# Side-chain substitutions in a minibinder against TreF

The site on TreF, a protein from Twortvirinae, poses a problem of mixed chemistry. Its helices expose aliphatic and aromatic side chains, while charged and polar groups lie among them and on the neighboring strands. A binder has to cover nonpolar surface without stripping water from polar groups that it leaves unpaired.

The target sequence, possibly one domain of the protein: MYSNSVYKIPRYNVYHNPSKKIIKEDIDIRELVHLLFTMHEKNIIKVYPMDYGLSLLTIHVQELIKDVEAEGNIIISRTISSI

The starting binder, 78 residues in three helices: SEEEYEDLVDEQAEHVDFQIAIIERRGDKKLEKIKNKLENLRNDIKEAVKAGKFKKIYKKIEKVGKEVQKELEKLKNQ

This is the structural model for those sequences.
Amino acid sequence: MYSNSVYKIPRYNVYHNPSKKIIKEDIDIRELVHLLFTMHEKNIIKVYPMDYGLSLLTIHVQELIKDVEAEGNIIISRTISSI
Amino acid sequence: SEEEYEDLVDEQAEHVDFQIAIIERRGDKKLEKIKNKLENLRNDIKEAVKAGKFKKIYKKIEKVGKEVQKELEKLKNQ
């Protein structure tokens, strides 16, 4: 028996680094993925999100975020909402 | 314990949603069967979490993950 808010939903906030200017706030994982693809297409990030989803079944979005942030231009913060 | 599996399920649920999002962005019709398997799994995870059945659903996540991997390997070898 569990509370009605057990299922956890990650939300993401995306900022320029180091300025901290807002790119997107309070987006879900589908919106995050589409944003990262767009950023790659515009050469804002070098990391290619396609390499993370279908070549290794055990790769998590957290590894993609880590590699994006390591490039130094984008900050991605993650928060958890329950439903 | 069920508590140990809860964290593992949460990580895998995020990964399942990530995989669905990647497939949607690619728009590749060859991946539609895989996407459907993952969407069904996502629904099963939601129900299992509500029921507190973390160990049971984790084993299904592993099974579906292996099926998806085999399907991807078939597509690479066409």

All structures and binding outcomes here are computed, not measured. Each design is built on and compared with the working design, the best one up to that point.

## Design 1: E14S and R42T

Binder Glu14, in helix 1, touches target Pro10 and Val61, hydrogen-bonds to Tyr12 and Gln62, and pairs with Arg78. Binder Arg42, in helix 2, lies near the like-charged target Arg30.

Carrying E14S and R42T, the binder is predicted to bind far worse. No reliable pose emerges. Losing the glutamate's network is the likelier cause, though neither substitution is isolated.

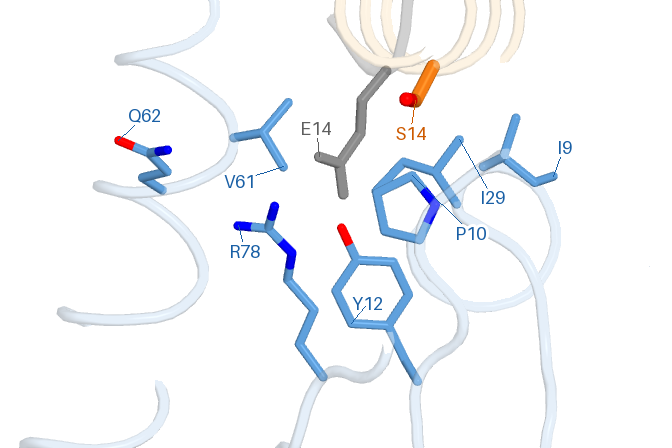
E14S near Pro10, Tyr12 and Arg78, with the old side chain gray, the new one orange and target residues blue. Each close-up shows one of several predicted models, with close polar atoms joined by dashes; the description keeps to bonds found in a majority of the models.

## Design 2: F18M and R25E

In binder helix 1, Phe18 nestles among target Ile29, Val33, Tyr52, Gly53, Val61 and Leu64. Binder Arg25, farther along, rests on target His34 and Phe37 and pairs with Glu41.

Logged F18M and R25E. Predicted affinity: worsened. Met18 reaches only Ile29 and Val61, while Glu25 keeps both ring contacts and trades the salt bridge for a hydrogen bond to His34. An underfilled hydrophobic pocket is a plausible cause.

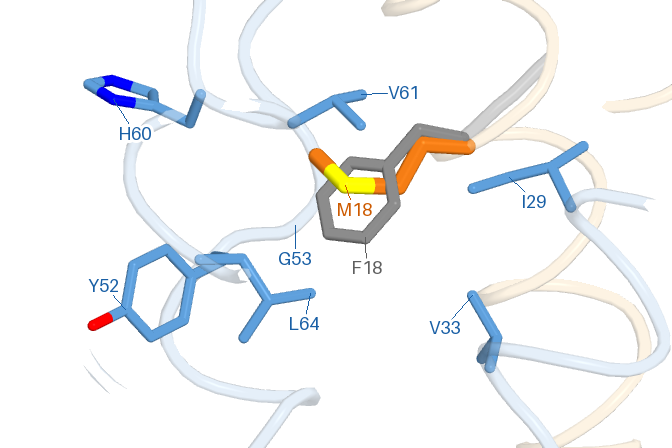
F18M among target Ile29, Val33, Val61 and Leu64.

## Design 3: F18V

Valine replaces binder Phe18 in the same pocket, with no second change.

Model output for F18V: impaired binding. Val18 touches target Ile29, Val33 and Val61 but not Tyr52, Gly53 or Leu64, and the binder's salt bridges to target Lys8 disappear. As with methionine, hydrophobicity seems insufficient without the ring's bulk.

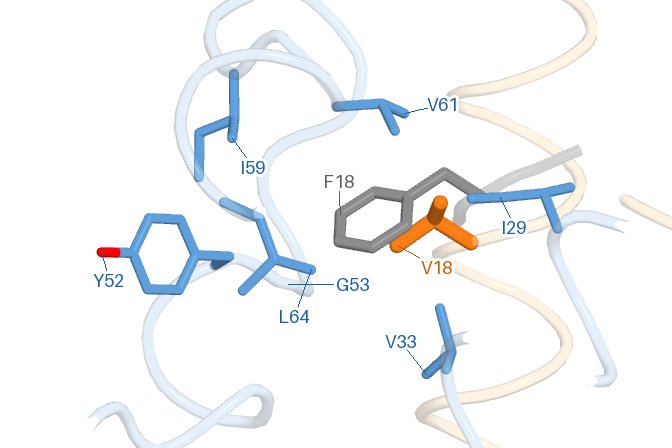
F18V among target Ile29, Val33, Tyr52 and Val61.

## Design 4: E6K

Binder Glu6, early in helix 1, forms a salt bridge with target Lys8.

Introducing E6K lowers the predicted affinity. Lys6 only grazes target Val6, and binder Asp10 also loses its bridge to Lys8. Polar contacts gained at target Arg30 and His34 do not compensate, suggesting that the acidic partners of Lys8 matter more.

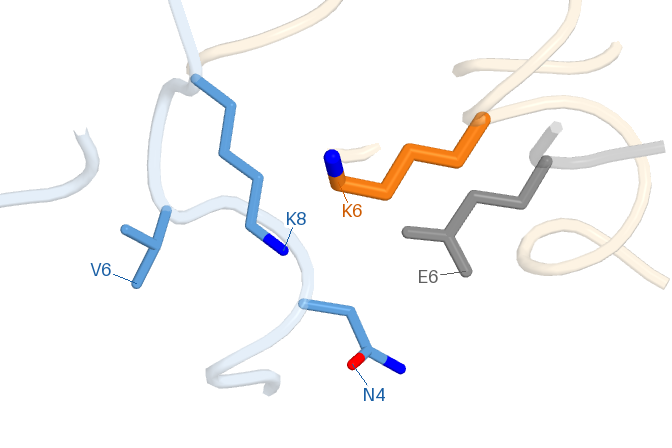
E6K beside target Val6 and Lys8.

## Design 5: D10F

Binder Asp10, one turn past Glu6, lies against target Lys8 and pairs with its charge.

D10F on the binder: predicted binding up, and this becomes the working design. Phe10 covers target Tyr7 and Lys8, and binder Leu31 gains contact with target Leu54. Burying a ring against the tyrosine and the lysine's methylenes probably outweighs an exposed salt bridge, especially with Glu6 still available as a charge partner.

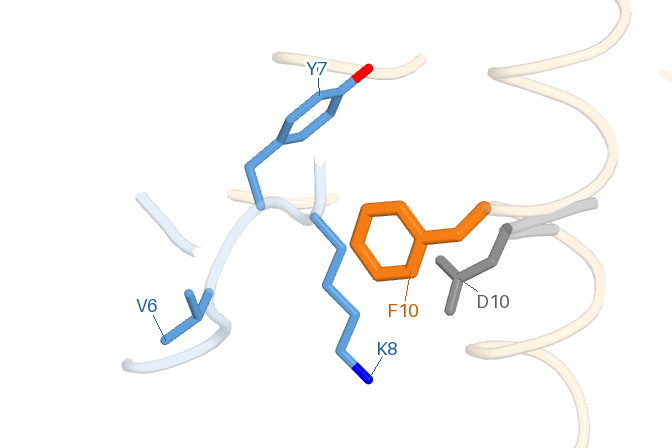
D10F beside target Tyr7 and Lys8.

## Design 6: E14K and V68S

Binder Glu14 still engages target Pro10, Tyr12, Val61 and Arg78. Binder Val68, in helix 3, leans on target Leu56.

Carrying E14K and V68S, the binder is expected to bind far worse. Lys14 touches target Pro10 and Ile29, but loses the Tyr12 hydrogen bond and brings positive charge near Arg78. Ser68 hardly reaches Leu56. Both replacements of Glu14 accompany large losses, which implicates its carboxylate, although each comes with another substitution.

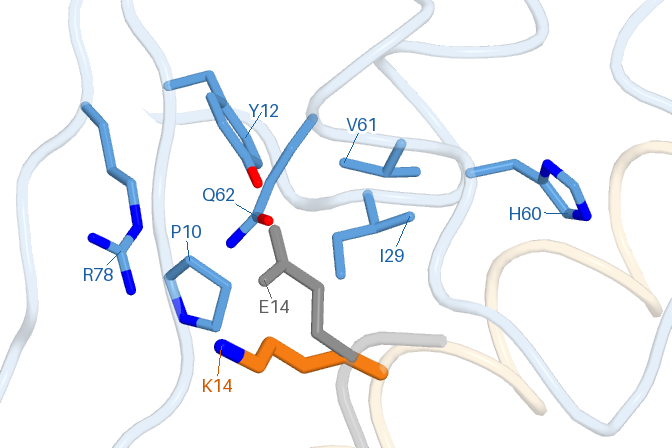
E14K near target Pro10, Tyr12 and Arg78.

## Design 7: A13L and Q69W

Binder Ala13, in helix 1, brushes target Tyr7. Binder Gln69, in helix 3, rests on target Leu56.

Logged A13L and Q69W. Predicted affinity: roughly maintained, and neither is kept. Leu13 still only brushes Tyr7, and Trp69 stays on Leu56. The extra bulk apparently finds little more to bury.

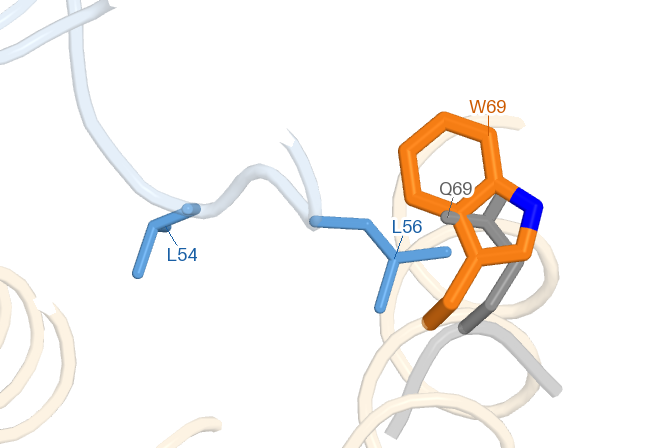
Q69W near target Leu54 and Leu56.

## Design 8: A51T and Q69H

Binder Ala51, in helix 2, has no stable target contact, while Gln69 touches target Leu56.

Model output for A51T and Q69H: improved binding, so both are carried forward. Neither new side chain holds a persistent contact, though binder Leu72 now meets target Leu57. The benefit may be indirect, and the contacts do not reveal which substitution supplies it.

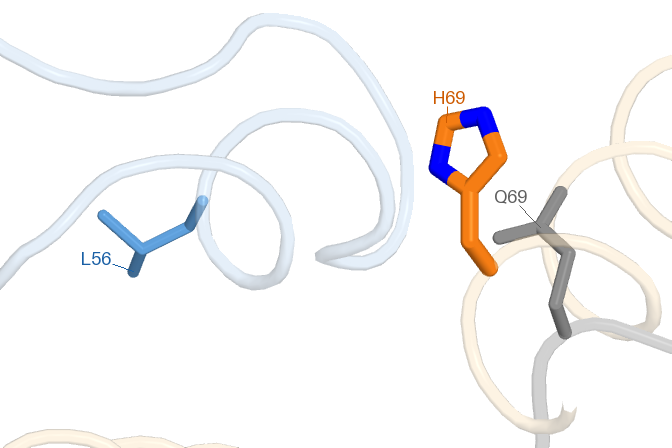
Q69H near target Leu56.

## Design 9: V49S

Binder Val49, in helix 2, sits against target Ser5 and Tyr7.

Introducing V49S lowers the computed affinity. Ser49 makes a backbone-to-backbone hydrogen bond with Ser5 but leaves Tyr7, and binder Leu72 parts from target Leu57. The new bond seems a poor exchange for nonpolar contact with the ring.

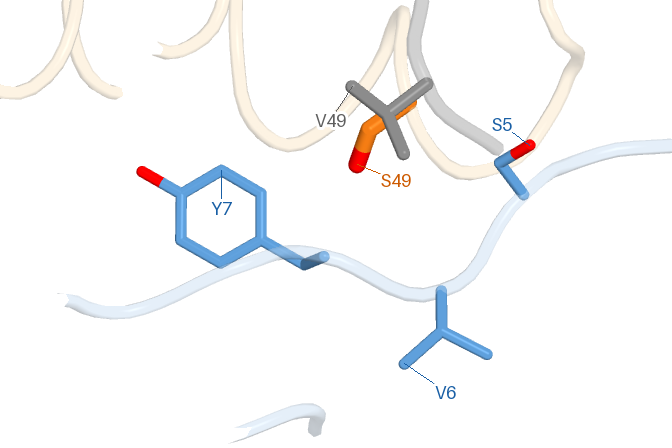
V49S beside target Ser5 and Tyr7.

## Design 10: E6L

Binder Glu6 now hydrogen-bonds to target Ser5 as well as pairing with Lys8.

E6L on the binder: predicted binding down. Leu6 finds no lasting partner, and binder Leu72 again loses target Leu57. Since a neutral residue costs binding as lysine does, removing the acid appears harmful even without charge reversal.

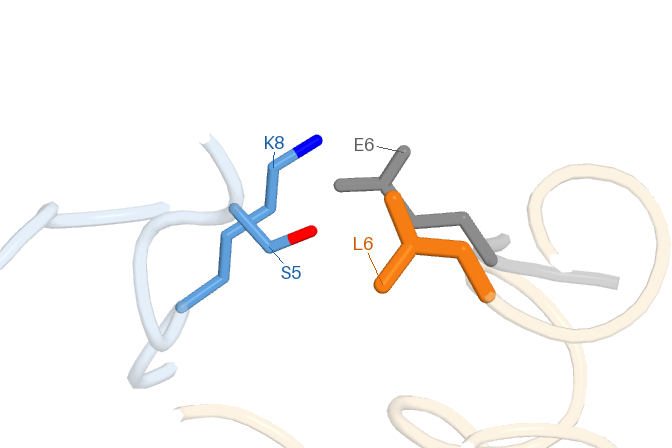
E6L near target Ser5 and Lys8.

## Design 11: E6P and K76R

Proline replaces binder Glu6, the partner of target Ser5 and Lys8. Arginine replaces binder Lys76, which touches target Leu54 from helix 3.

Carrying E6P and K76R, the binder is predicted to bind worse. Pro6 meets target Tyr2, Arg76 only skims Leu54, and the binder shifts position. The missing carboxylate again fits, and proline may also disturb the helix, but K76R could share the cost.

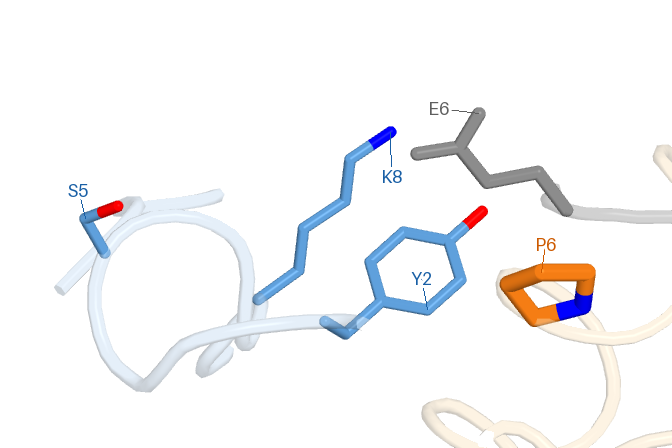
E6P near target Tyr2, Ser5 and Lys8.

## Design 12: F10W and L31Y

Binder Phe10 covers target Tyr7 and Lys8. Binder Leu31, in helix 2, contacts target Leu54 and Leu57.

Logged F10W and L31Y. Modelled affinity: worsened. Trp10 retains both partners, whereas Tyr31 keeps only a glancing contact with Leu54, and binder Leu72 also leaves Leu57. Disrupted leucine packing looks the likelier cause, though tryptophan is not cleared.

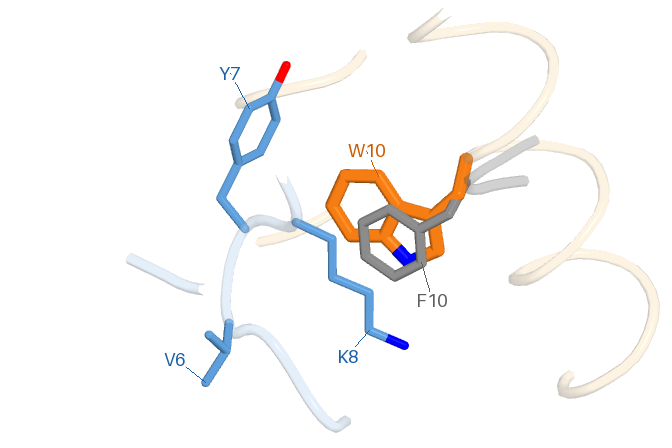
F10W beside target Tyr7 and Lys8.

## Design 13: H15V and R25N

Binder His15, in helix 1, lies against target His60. Binder Arg25 hydrogen-bonds to target His34, touches Phe37 and pairs with Glu41.

Model output for H15V and R25N: impaired binding. Val15 leaves His60 and just grazes target Ile59. Asn25 holds His34 and Phe37 without the salt bridge. The lost histidine contact or a poor fit for asparagine could be responsible.

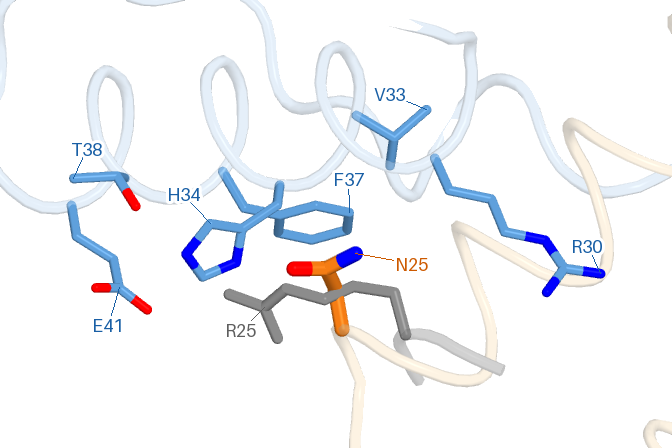
R25N near target His34, Phe37 and Glu41.

## Design 14: R25A

Alanine replaces binder Arg25, the partner of target His34, Phe37 and Glu41.

Introducing R25A keeps the predicted affinity about level, and the working design is unchanged. Ala25 touches only Phe37. Arginine's polar contacts apparently bring little net gain, perhaps because ordering and desolvating a long side chain offsets them.

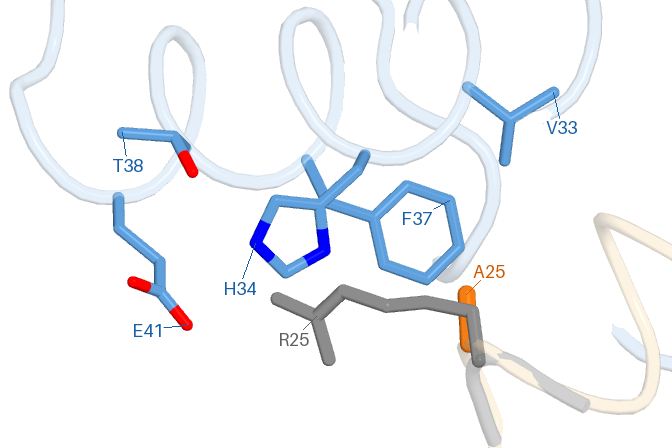
R25A near target His34, Phe37 and Glu41.

## Design 15: R25E and D28N

Binder Arg25 starts with the same three partners. Binder Asp28, in the loop after helix 1, makes no consistent target contact.

R25E and D28N on the binder: predicted binding up, and both enter the working design. Glu25 hydrogen-bonds to target His34 and lies against it and Phe37, while Asn28 gains no regular partner. A carboxylate may suit the histidine, although D28N could contribute indirectly. The loss in Design 2 now looks more attributable to F18M.

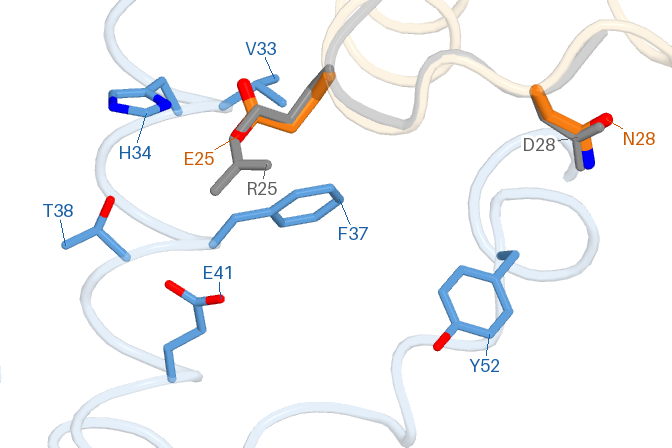
R25E and D28N, shown with target His34, Phe37 and Glu41.

## Design 16: E25N

Asparagine replaces binder Glu25, which engages target His34 and Phe37.

Carrying E25N, the binder is expected to bind worse. Asn25 makes the same kinds of contact, but the pose moves, separating binder Gln19 from target Leu57 and binder Ile22 from target Leu56. Glutamate's reach or charge may let it satisfy His34 without displacing the rest of the helix.

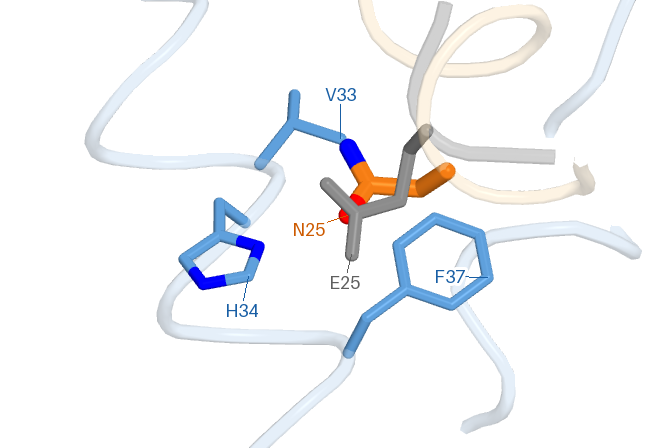
E25N beside target His34 and Phe37.

## Design 17: A21V and V49K

Binder Ala21, in helix 1, fits against target Arg30 and Val33. Binder Val49 touches target Tyr7.

Logged A21V and V49K. Predicted affinity: greatly worsened. Val21 adds contact with target His34 and Lys49 stays on Tyr7, but the binder shifts and its Gln19, Ile22 and Ile23 lose contacts at target Leu56 and Leu57. Branched valine may wedge the helices apart, though lysine's share is unresolved.

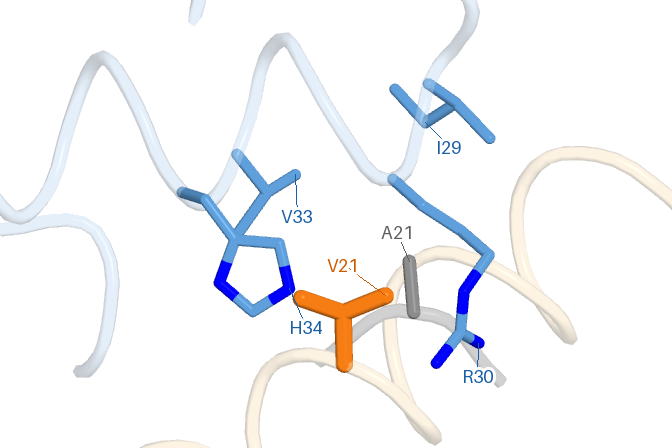
A21V near target Arg30, Val33 and His34.

## The final design and what TreF favors

Design 15 is the best overall. It carries D10F, R25E, D28N, A51T and Q69H, and is predicted to bind far better than the start, with a confidently modelled interface.

Its sequence: SEEEYEDLVFEQAEHVDFQIAIIEERGNKKLEKIKNKLENLRNDIKEAVKTGKFKKIYKKIEKVGKEVHKELEKLKNQ

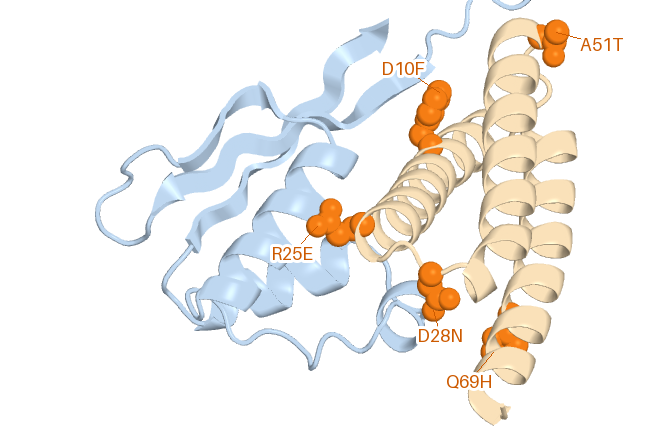
The final complex, with the target pale blue, the binder pale orange and side chains that differ from the start as orange spheres.

The predictions favor an interface carried by binder helix 1. Position 18 suits a phenylalanine that fills the pocket around target Ile29, Val33, Val61 and Leu64. Position 14 appears to need glutamate for target Tyr12 and Arg78. Position 10 prefers phenylalanine to aspartate over target Tyr7 and Lys8, the only gain traced to a single substitution. At position 25, glutamate is favored over asparagine beside target His34 and Phe37, and a salt bridge to target Glu41 is dispensable. Glutamate also outperforms every replacement tried at position 6, although it is not among the final model's main contacts.

Around this core, the predictions favor nonpolar support: binder Val49 on target Tyr7, and binder Ile22, Ile23, Leu31, Leu72 and Leu75 over the patch of target Leu54, Leu56 and Leu57. Keeping binder Ala21 small and His15 against target His60 looks prudent, on the evidence of paired substitutions only. The changes to avoid are shrinking binder position 18, removing the acids at 6 and 14, making 49 polar, and adding local contact at the expense of packing on the target's leucines.